Target, an alpha-1,2-fucosyltransferase from Phocaeicola vulgatus: MSEKNQSLLKDIQNSNSVGVHIRRGDYMTKQNLVIFGNICTQKYYHDAIRIITEKVNDAVFYVFSDDISWVQTHLDIPNAVYVNWNTGESSIYDMYLMSSCKYNIIANSTFSYWAARLNKKTNMVIYPSKWYNTFTPDIFPESWCGI

Starting binder, a nanobody (VHH): QVQLQESGGGLVAAGGSLRLSCAASGNTLLIEAMGWYRQAPGKERELVASILEFGLPNYADSVKGRFTISRDNAKNTVYLAMASLKPEDTAVYYCAAALGFGLGGLGTKEEEYDYWGQGTQVTVSS

Backbone model:
């Protein structure tokens, strides 16, 4: 794991860290919008962030996304740290960093679902109460917060 | 690294049935989609069926109502039950798996599948 990722891990461990995952690239294709689209909306992230900021003083939001530019222009995320250097095969480090946060806001995505599921010390996981547009599988622990 | 092992292919008379299995091994946690593709001689490889990690299936129009894809996550195995087989179903059937690395694809398109099996021959005699 690179020095940059090791330094970020220390910051995550020493803060009221919130891992936020936004998946946009391939979800924005016409076919994938039918299955996955319009679930993790701007409203979803705004509501999730508000829940966290109302409960957690000095939260630091670590943002993981395949479209950081879109996130920076369309979502108002306070105290944001954009993790934009783990690409390709290094994406596994994003999963590890997300699983080390004290709070998780996940997308309807396998990646962030398992990052949160493997997070042994999470204080809260916020997930979209819809998963596929056609049905929602029974995969969420009762302790997680569906919105 | 994921390894895929197909089984269940063979020769069957038209109207018959076969059940293909594909067992995944290795680093399987992030498999977001598994699917079956087929390639007949002289043709491009085409989707037969796919299934997302949590059970959402998809079928090619040519096999709807005849083929059923299912998944056993405890065994990391996907199955293709093929009924009412026709000579035009004759092909090599390939199992494929798509990983959902955080910023990656969903495995709904062929180019998004990261791992492929060796293939199993299905021959439907008239």
């Amino acid at each position: 794991m690179s020095e940059k990722n090791q330094s970020l891990l220390k910051d995550i461990q020493n803060s009221n860290s919130v891992g936020v995952h936004i998946r946009r690239g391939d979800y924005m294709t016409k076919q994938n919008l039918v299955i996955f689209g319009n679930i993790c909306t701007q409203k979803y992230y705004h509501d999730a962030i508000r829940i966290i900021t109302e409960k957690v003083n000095d939260a630091v939001f670590y943002v993981f996304s395949d479209d950081i530019s879109w996130v920076q222009t369309h979502l108002d995320i306070p105290n944001a740290v954009y993790v934009n250097w783990n690409t390709g095969e290094s994406s596994i480090y994003d999963m590890y960093l997300m699983s080390s946060c004290k709070y998780n806001i996940i997308a309807n995505s396998t990646f962030s679902y398992w990052a949160a599921r493997l997070n042994k010390k999470t204080n809260m996981v916020i997930y979209p109460s819809k998963w596929y547009n056609t049905f929602t599988p029974d995969i969420f622990p009762e302790s997680w917060c569906g919105i | 690294q994921v390894q895929l092992q197909e089984s269940g292919g063979g020769l069957v008379a038209a109207g018959g049935s076969l059940r293909l299995s594909c067992a995944a091994s290795g680093n399987t946690l992030l498999i977001e989609a598994m699917g079956w593709y087929r390639q007949a001689p002289g043709k491009e490889r085409e989707l037969v069926a796919s299934i997302l990690e949590f059970g959402l299936p998809n079928y090619a129009d040519s096999v709807k109502g005849r083929f059923t894809i299912s998944r056993d996550n405890a065994k990391n195995t996907v199955y293709l039950a093929m009924a009412s087989l026709k000579p035009e179903d004759t092909a090599v059937y390939y199992c494929a798996a798509a990983l959902g690395f955080g910023l990656g694809g969903l495995g709904t398109k062929e180019e998004e599948y990261d791992y492929w099996g060796q293939g199993t021959q299905v021959t439907v005699s008239s």

Residues are numbered sequentially along each chain, without an antibody numbering scheme. The site combined helical and loop surfaces of the target. The binder's CDR1 lay against the helical residues Met95, Thr110 and Trp114 and formed a salt bridge with Arg23. CDR2 met a largely aromatic patch that included the target's Phe36, Tyr113, Tyr132 and Phe135, while CDR3 reached Arg23, Tyr27, Asn32 and Phe36.

Every structure and binding outcome here was predicted from modeled complexes, and none was measured. Each mutant was built on the incumbent, the best design so far, and compared with it.

G102L+L106S, in CDR3, ranked level with the starting design. Ser106 gave up leucine's packing against the target's Tyr27 and Asn32, kept Phe36, and hydrogen-bonded to Asp26 and Asn32. Leu102 found no lasting partner. The polar gains may have offset the lost packing, and neither substitution was kept.

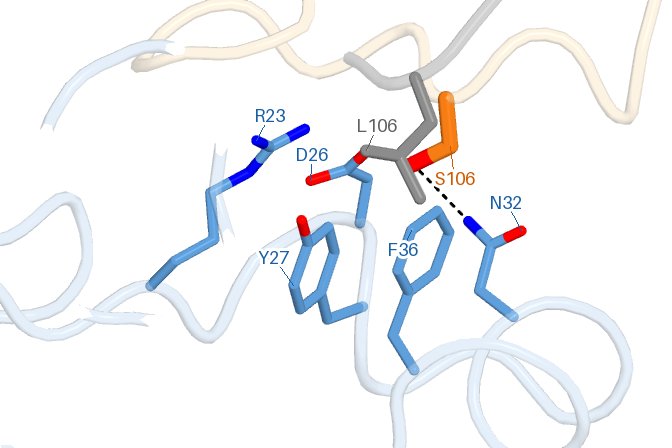
L106S beside the target's Asp26, Tyr27, Asn32 and Phe36, with the old side chain in gray, the new one in orange and target residues in blue. The close-ups each come from a single predicted structure, whose polar contacts are dashed; the description keeps to bonds found in a majority of the models.

E53G+G55S, in CDR2, left predicted affinity about the same. Removing the binder's Glu53 side chain erased hydrogen bonds to the target's Thr110 and Trp114, and Ser55 only grazed Phe135 and Pro137. Those bonds seemed dispensable, although shifts in CDR1 packing may have compensated. The starting design remained the incumbent.

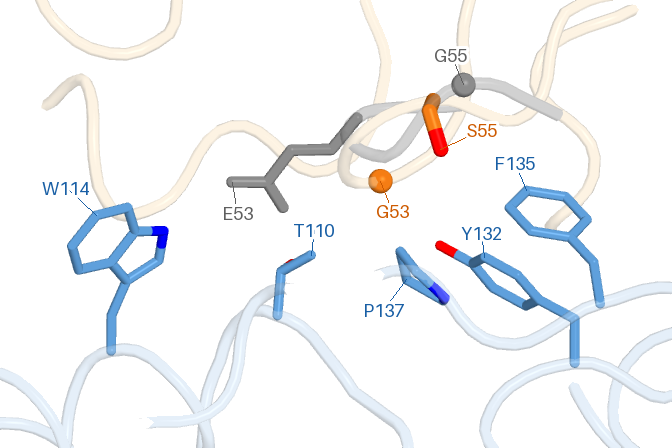
E53G+G55S near the target's Thr110, Trp114, Phe135 and Pro137.

E53Q+K109G was expected to enhance affinity and became the incumbent. The neutral Gln53 kept the hydrogen bond to the target's Trp114 but lost the one to Thr110. In CDR3, Lys109 had only brushed the target's Thr29, and glycine made no regular contact. The binder's Leu30 gained Phe111, while its Glu32 lost the salt bridge to Arg23. These contacts did not clearly explain the gain.

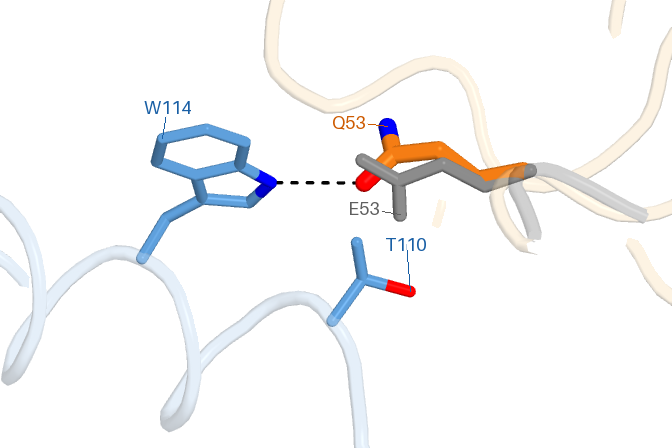
E53Q with the target's Thr110 and Trp114.

Q53E+D114N ranked alongside the incumbent and was set aside. Restoring the binder's Glu53 brought back its hydrogen bond to the target's Thr110, and the Glu32 salt bridge returned too. Binder position 114, in CDR3, stayed off the interface. The tie hinted that the previous gain owed more to K109G than to glutamine, though neither was tested alone.

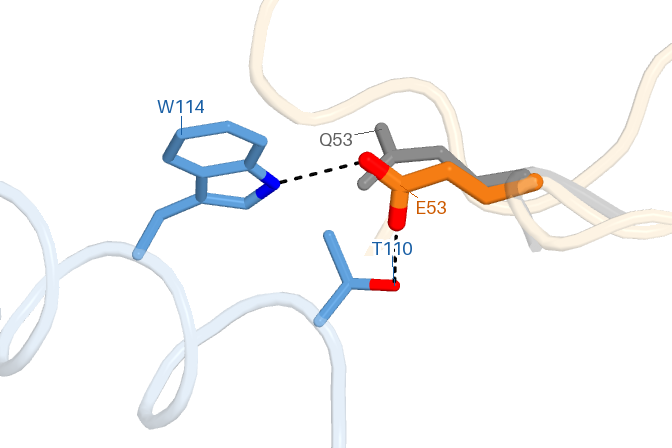
Q53E with the target's Thr110 and Trp114.

Q53P+F101Y made no real difference to the ranking, so the incumbent stayed. Pro53 rested against the target's Thr110 and lost the hydrogen bond to Trp114, again suggesting a tolerant position. In CDR3, Tyr101 left the target's Phe111 for Gly88 and Glu89, with a backbone hydrogen bond to Ser91.

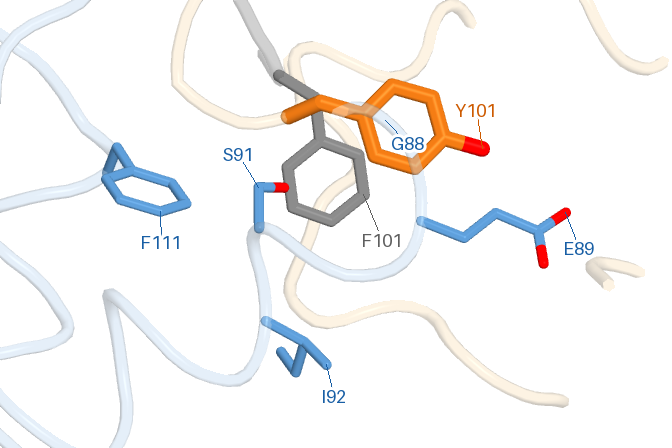
F101Y among the target's Gly88, Glu89, Ser91, Ile92 and Phe111.

L30F+L56H was a better predicted binder, and both substitutions were carried forward. In CDR1, Phe30 stayed against the target's Met95 but lost Phe111. In CDR2, His56 preserved leucine's contacts with Ile35, Tyr132 and Phe135 and added packing and a hydrogen bond to Thr134. A ring that can both pack and hydrogen-bond plausibly suited this mixed surface. The backbone of the binder's Leu103 also bonded to the target's His21, so the credit could not be assigned to one change.

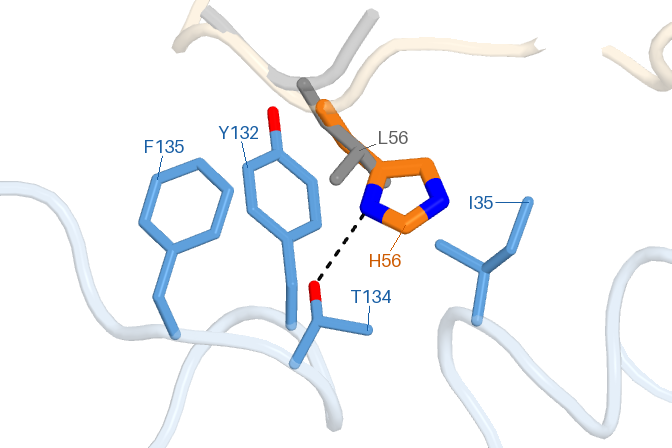
L56H against the target's Ile35, Tyr132, Thr134 and Phe135.

G105T+G107E, in CDR3, was expected to hurt and was dropped. Thr105 hardly engaged the target, and Glu107 picked up Thr29. The losses appeared in CDR2, where Gln53 lost its bond to the target's Trp114 and Phe54 parted from Thr110 and Trp131. The new side chains may have shifted the whole nanobody.

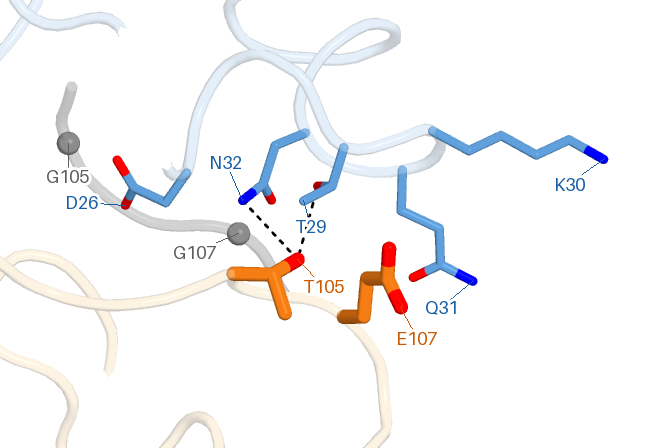
G105T+G107E near the target's Asp26, Thr29 and Asn32, with the old binder overlaid on the new pose.

F30L+F54Y ranked far lower and was discarded. No reliable pose emerged, so its contacts could not be read. In the incumbent, the binder's Phe54 sat among the target's Thr110, Tyr113, Trp131, Tyr132, Pro137 and Ile139. Since Leu30 had served in earlier designs, Tyr54 was the likelier cause: a snug, mostly nonpolar pocket may have had neither room nor a partner for its hydroxyl.

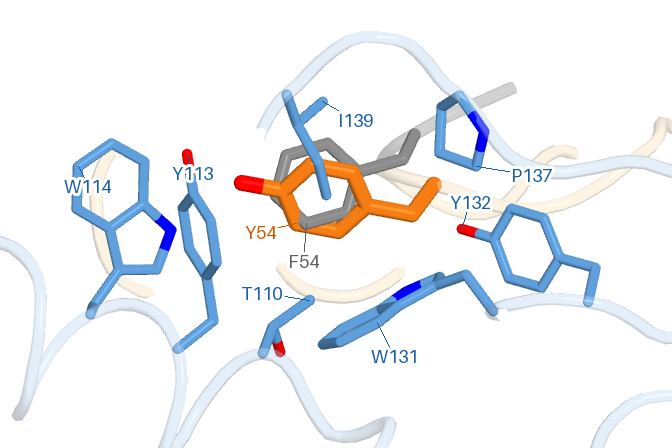
F54Y among the target's Tyr113, Trp131, Tyr132, Pro137 and Ile139, with the mutant overlaid on the earlier design's pose.

F30Y+L52R was a much poorer predicted binder and was also rejected. It could not be placed on the target with confidence. The binder's Phe30 had touched the target's Met95, and Leu52 in CDR2 had lain against Phe36 and Tyr132. Bringing a hydroxyl or a charge to these greasy surfaces could have been costly, as polar groups must shed water to be buried.

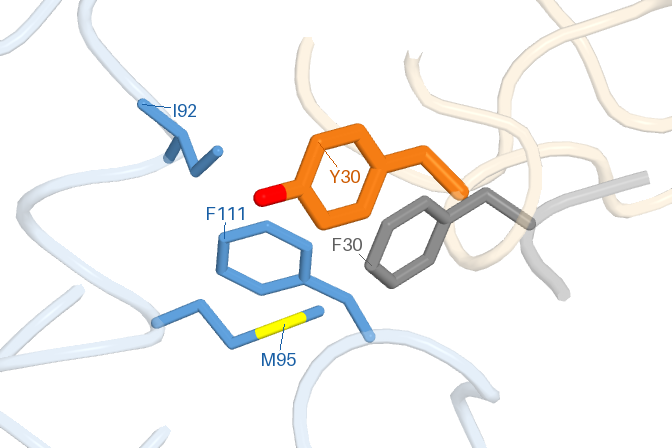
F30Y near the target's Ile92, Met95 and Phe111.

With L29I+G102V, predicted affinity held steady, and so did the incumbent. The binder's Leu29, in CDR1, had leaned on the target's Trp114, whereas the beta-branched isoleucine only skimmed Trp114 and Leu118. Val102, like leucine before it, found nothing to hold.

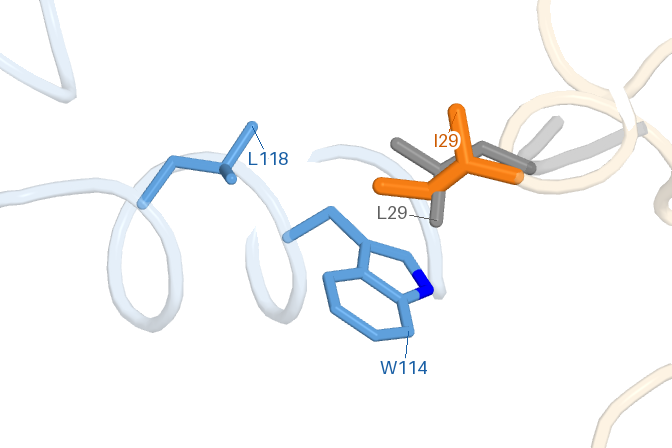
L29I beside the target's Trp114 and Leu118.

L29F+L106F ranked higher and took over as the incumbent. Phe29 extended leucine's contact with the target's Trp114 to Met95 and Leu118, suggesting that a larger, flat side chain covered this hydrophobic helical surface better. At binder position 106, the backbone hydrogen bond moved from the target's Asp26 to Asn32. The binder's Phe54 also gained Trp114, and Thr108 regained Gln31. Phe29 offered the more direct explanation, but it was not isolated.

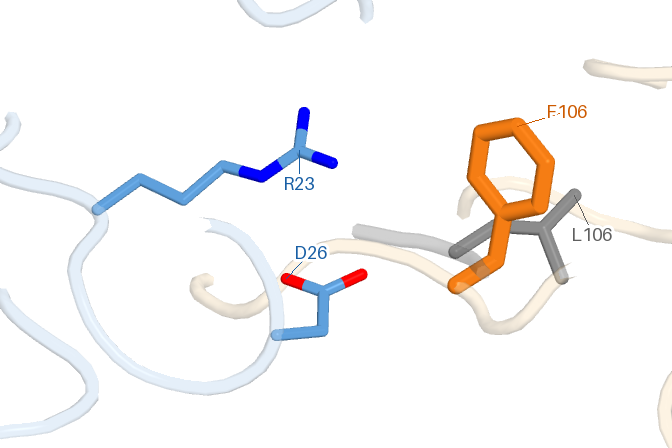
L106F near the target's Arg23 and Asp26.

F30D+L52Y was expected to reduce affinity sharply and was not kept. Asp30 all but lost phenylalanine's hold on the target's Ile92 and Met95, and the neighboring Phe29 let go of Leu118. Tyr52 retained Phe36 and Tyr132, added Ile35 and hydrogen-bonded to Asn32. A carboxylate facing a hydrophobic patch was the more obvious liability, although tyrosine's extra contacts did not prove it harmless.

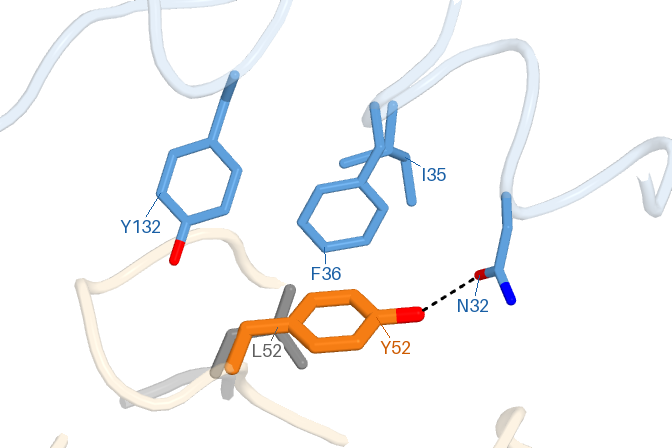
L52Y among the target's Asn32, Ile35, Phe36 and Tyr132.

F29R+L103F fell far below the incumbent in the ranking and was dropped. Arg29 surrendered most of the packing against the target's Met95, Trp114 and Leu118. In CDR3, Leu103 had nestled among the target's His21, Phe64, Ser65, Asp66, Asp94 and Phe111, with a backbone hydrogen bond to His21. Phe103 reached only Ser65 and Asp66, perhaps because the rigid ring could not enter as deeply. Either loss could have mattered.

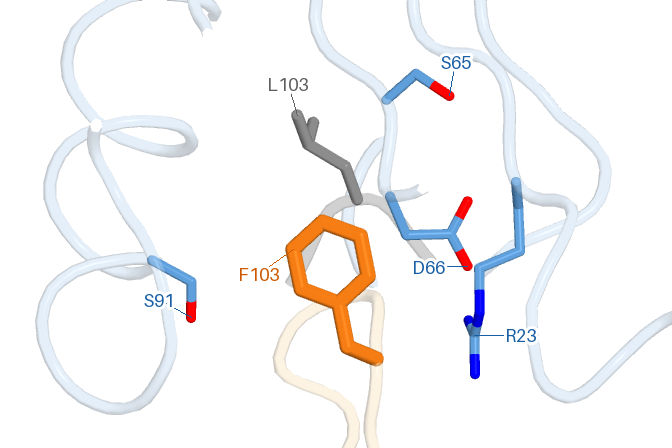
L103F near the target's Arg23, Ser65, Asp66 and Ser91, with the old binder overlaid on the new pose.

F29W+L103R was likewise a far poorer predicted binder, leaving the incumbent in place. Trp29 kept phenylalanine's partners on the target, but Arg103 left the leucine pocket and merely brushed Arg23 and Asp26. The binder's Phe54 also lost Trp131 and its backbone hydrogen bond to Tyr132. With the contacts at position 29 intact, suspicion fell mainly on the removal of Leu103.

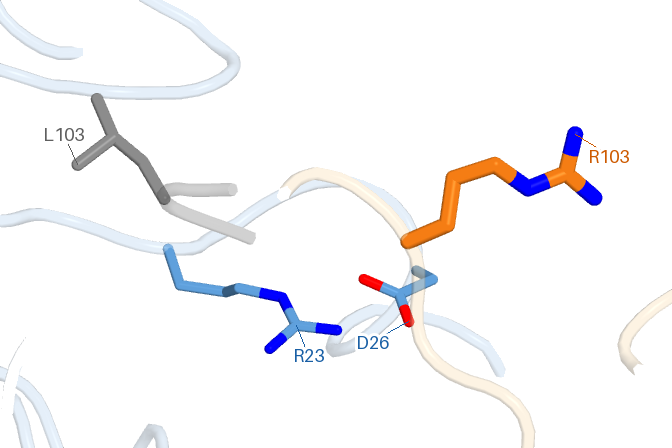
L103R near the target's Arg23 and Asp26, with the old binder overlaid on the new pose.

G105P+T108F, in CDR3, was expected to help and became the new incumbent. Pro105 settled against the target's Arg23, which glycine had scarcely reached, and may have stiffened the loop in a way threonine had not. Thr108 had touched only the target's Gln31, whereas Phe108 spread across Gln31, Asn32, Ile35 and Phe36. Covering this helix face plausibly outweighed some lost packing by the binder's Phe30, Phe101 and Leu103.

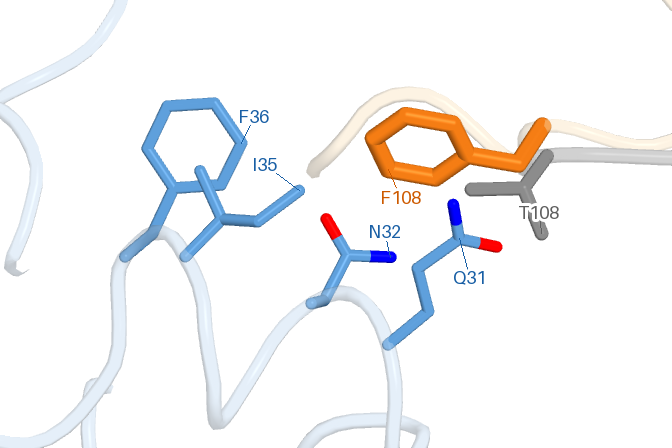
T108F against the target's Gln31, Asn32, Ile35 and Phe36.

L52K+F54W ranked much lower and was rejected. The model gave no trustworthy placement. Lysine put a charge where the binder's Leu52 had met the target's Phe36 and Tyr132, and tryptophan may have overfilled the pocket that held Phe54. Both ideas agreed with the earlier mutants at these positions, but the effects could not be separated.

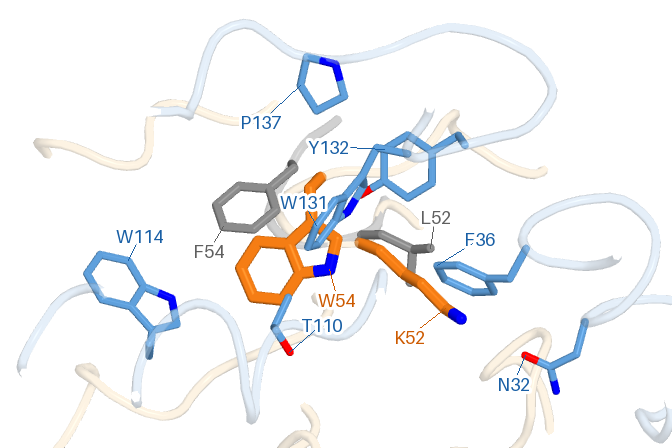
L52K+F54W near the target's Phe36, Trp114, Trp131 and Tyr132, with the mutant overlaid on the earlier design's pose.

For F101I+G104D, predicted affinity dropped steeply, and the incumbent stood. Ile101 lost the ring's contacts with the target's Ser91, Ile92 and Phe111. Asp104 formed no salt bridge, although the glycine had lain near the target's Arg23, and the binder's Leu103 lost its backbone bond to His21. Changing both flanks of Leu103 may have distorted the loop that presented it.

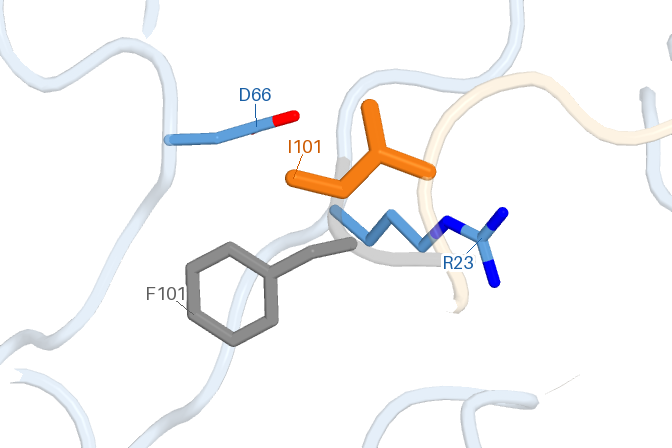
F101I near the target's Arg23 and Asp66, with the old binder overlaid on the new pose.

The best design overall carried L29F+L30F+E53Q+L56H+G105P+L106F+T108F+K109G. It ranked far higher than the start, and its interface was predicted with confidence.

Final binder: QVQLQESGGGLVAAGGSLRLSCAASGNTFFIEAMGWYRQAPGKERELVASILQFGHPNYADSVKGRFTISRDNAKNTVYLAMASLKPEDTAVYYCAAALGFGLGPFGFGEEEYDYWGQGTQVTVSS

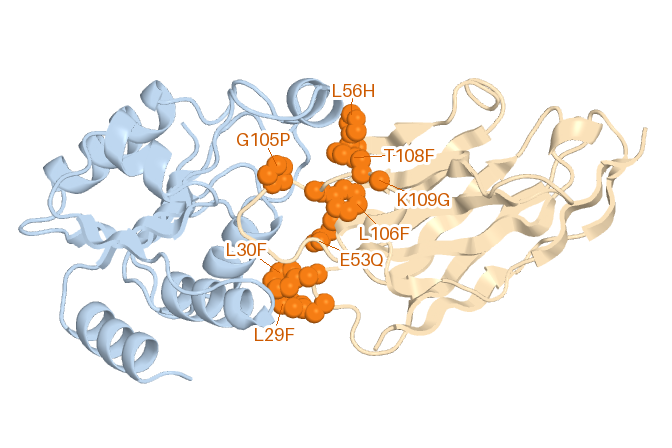
The final complex, with the target in pale blue, the binder in pale orange and the side chains that differ from the start as orange spheres.

The predictions favored well-fitted hydrophobic side chains on all three CDRs, with the caveat that substitutions were always tested in pairs. In CDR1, that meant phenylalanines at 29 and 30 over the target's Met95, Trp114 and Leu118. In CDR2, it meant Leu52 against Phe36 and Tyr132, Phe54 in the pocket lined by Tyr113, Trp131, Tyr132, Pro137 and Ile139, and His56 hydrogen-bonding to Thr134. In CDR3, it meant an aromatic ring at 101 near Ser91, Leu103 in the recess by His21, Phe64 and Phe111, Pro105 against Arg23, and Phe108 on the helix bearing Ile35 and Phe36.

Binder positions 53, 102 and 106 appeared more forgiving. The predictions argued against charges at 29, 30, 52 and 103, acidic replacements for the glycines at 104 and 107, and anything larger than Phe54 or Leu103. Added bulk was favored where it covered open hydrophobic surface, and disfavored where a pocket already seemed full.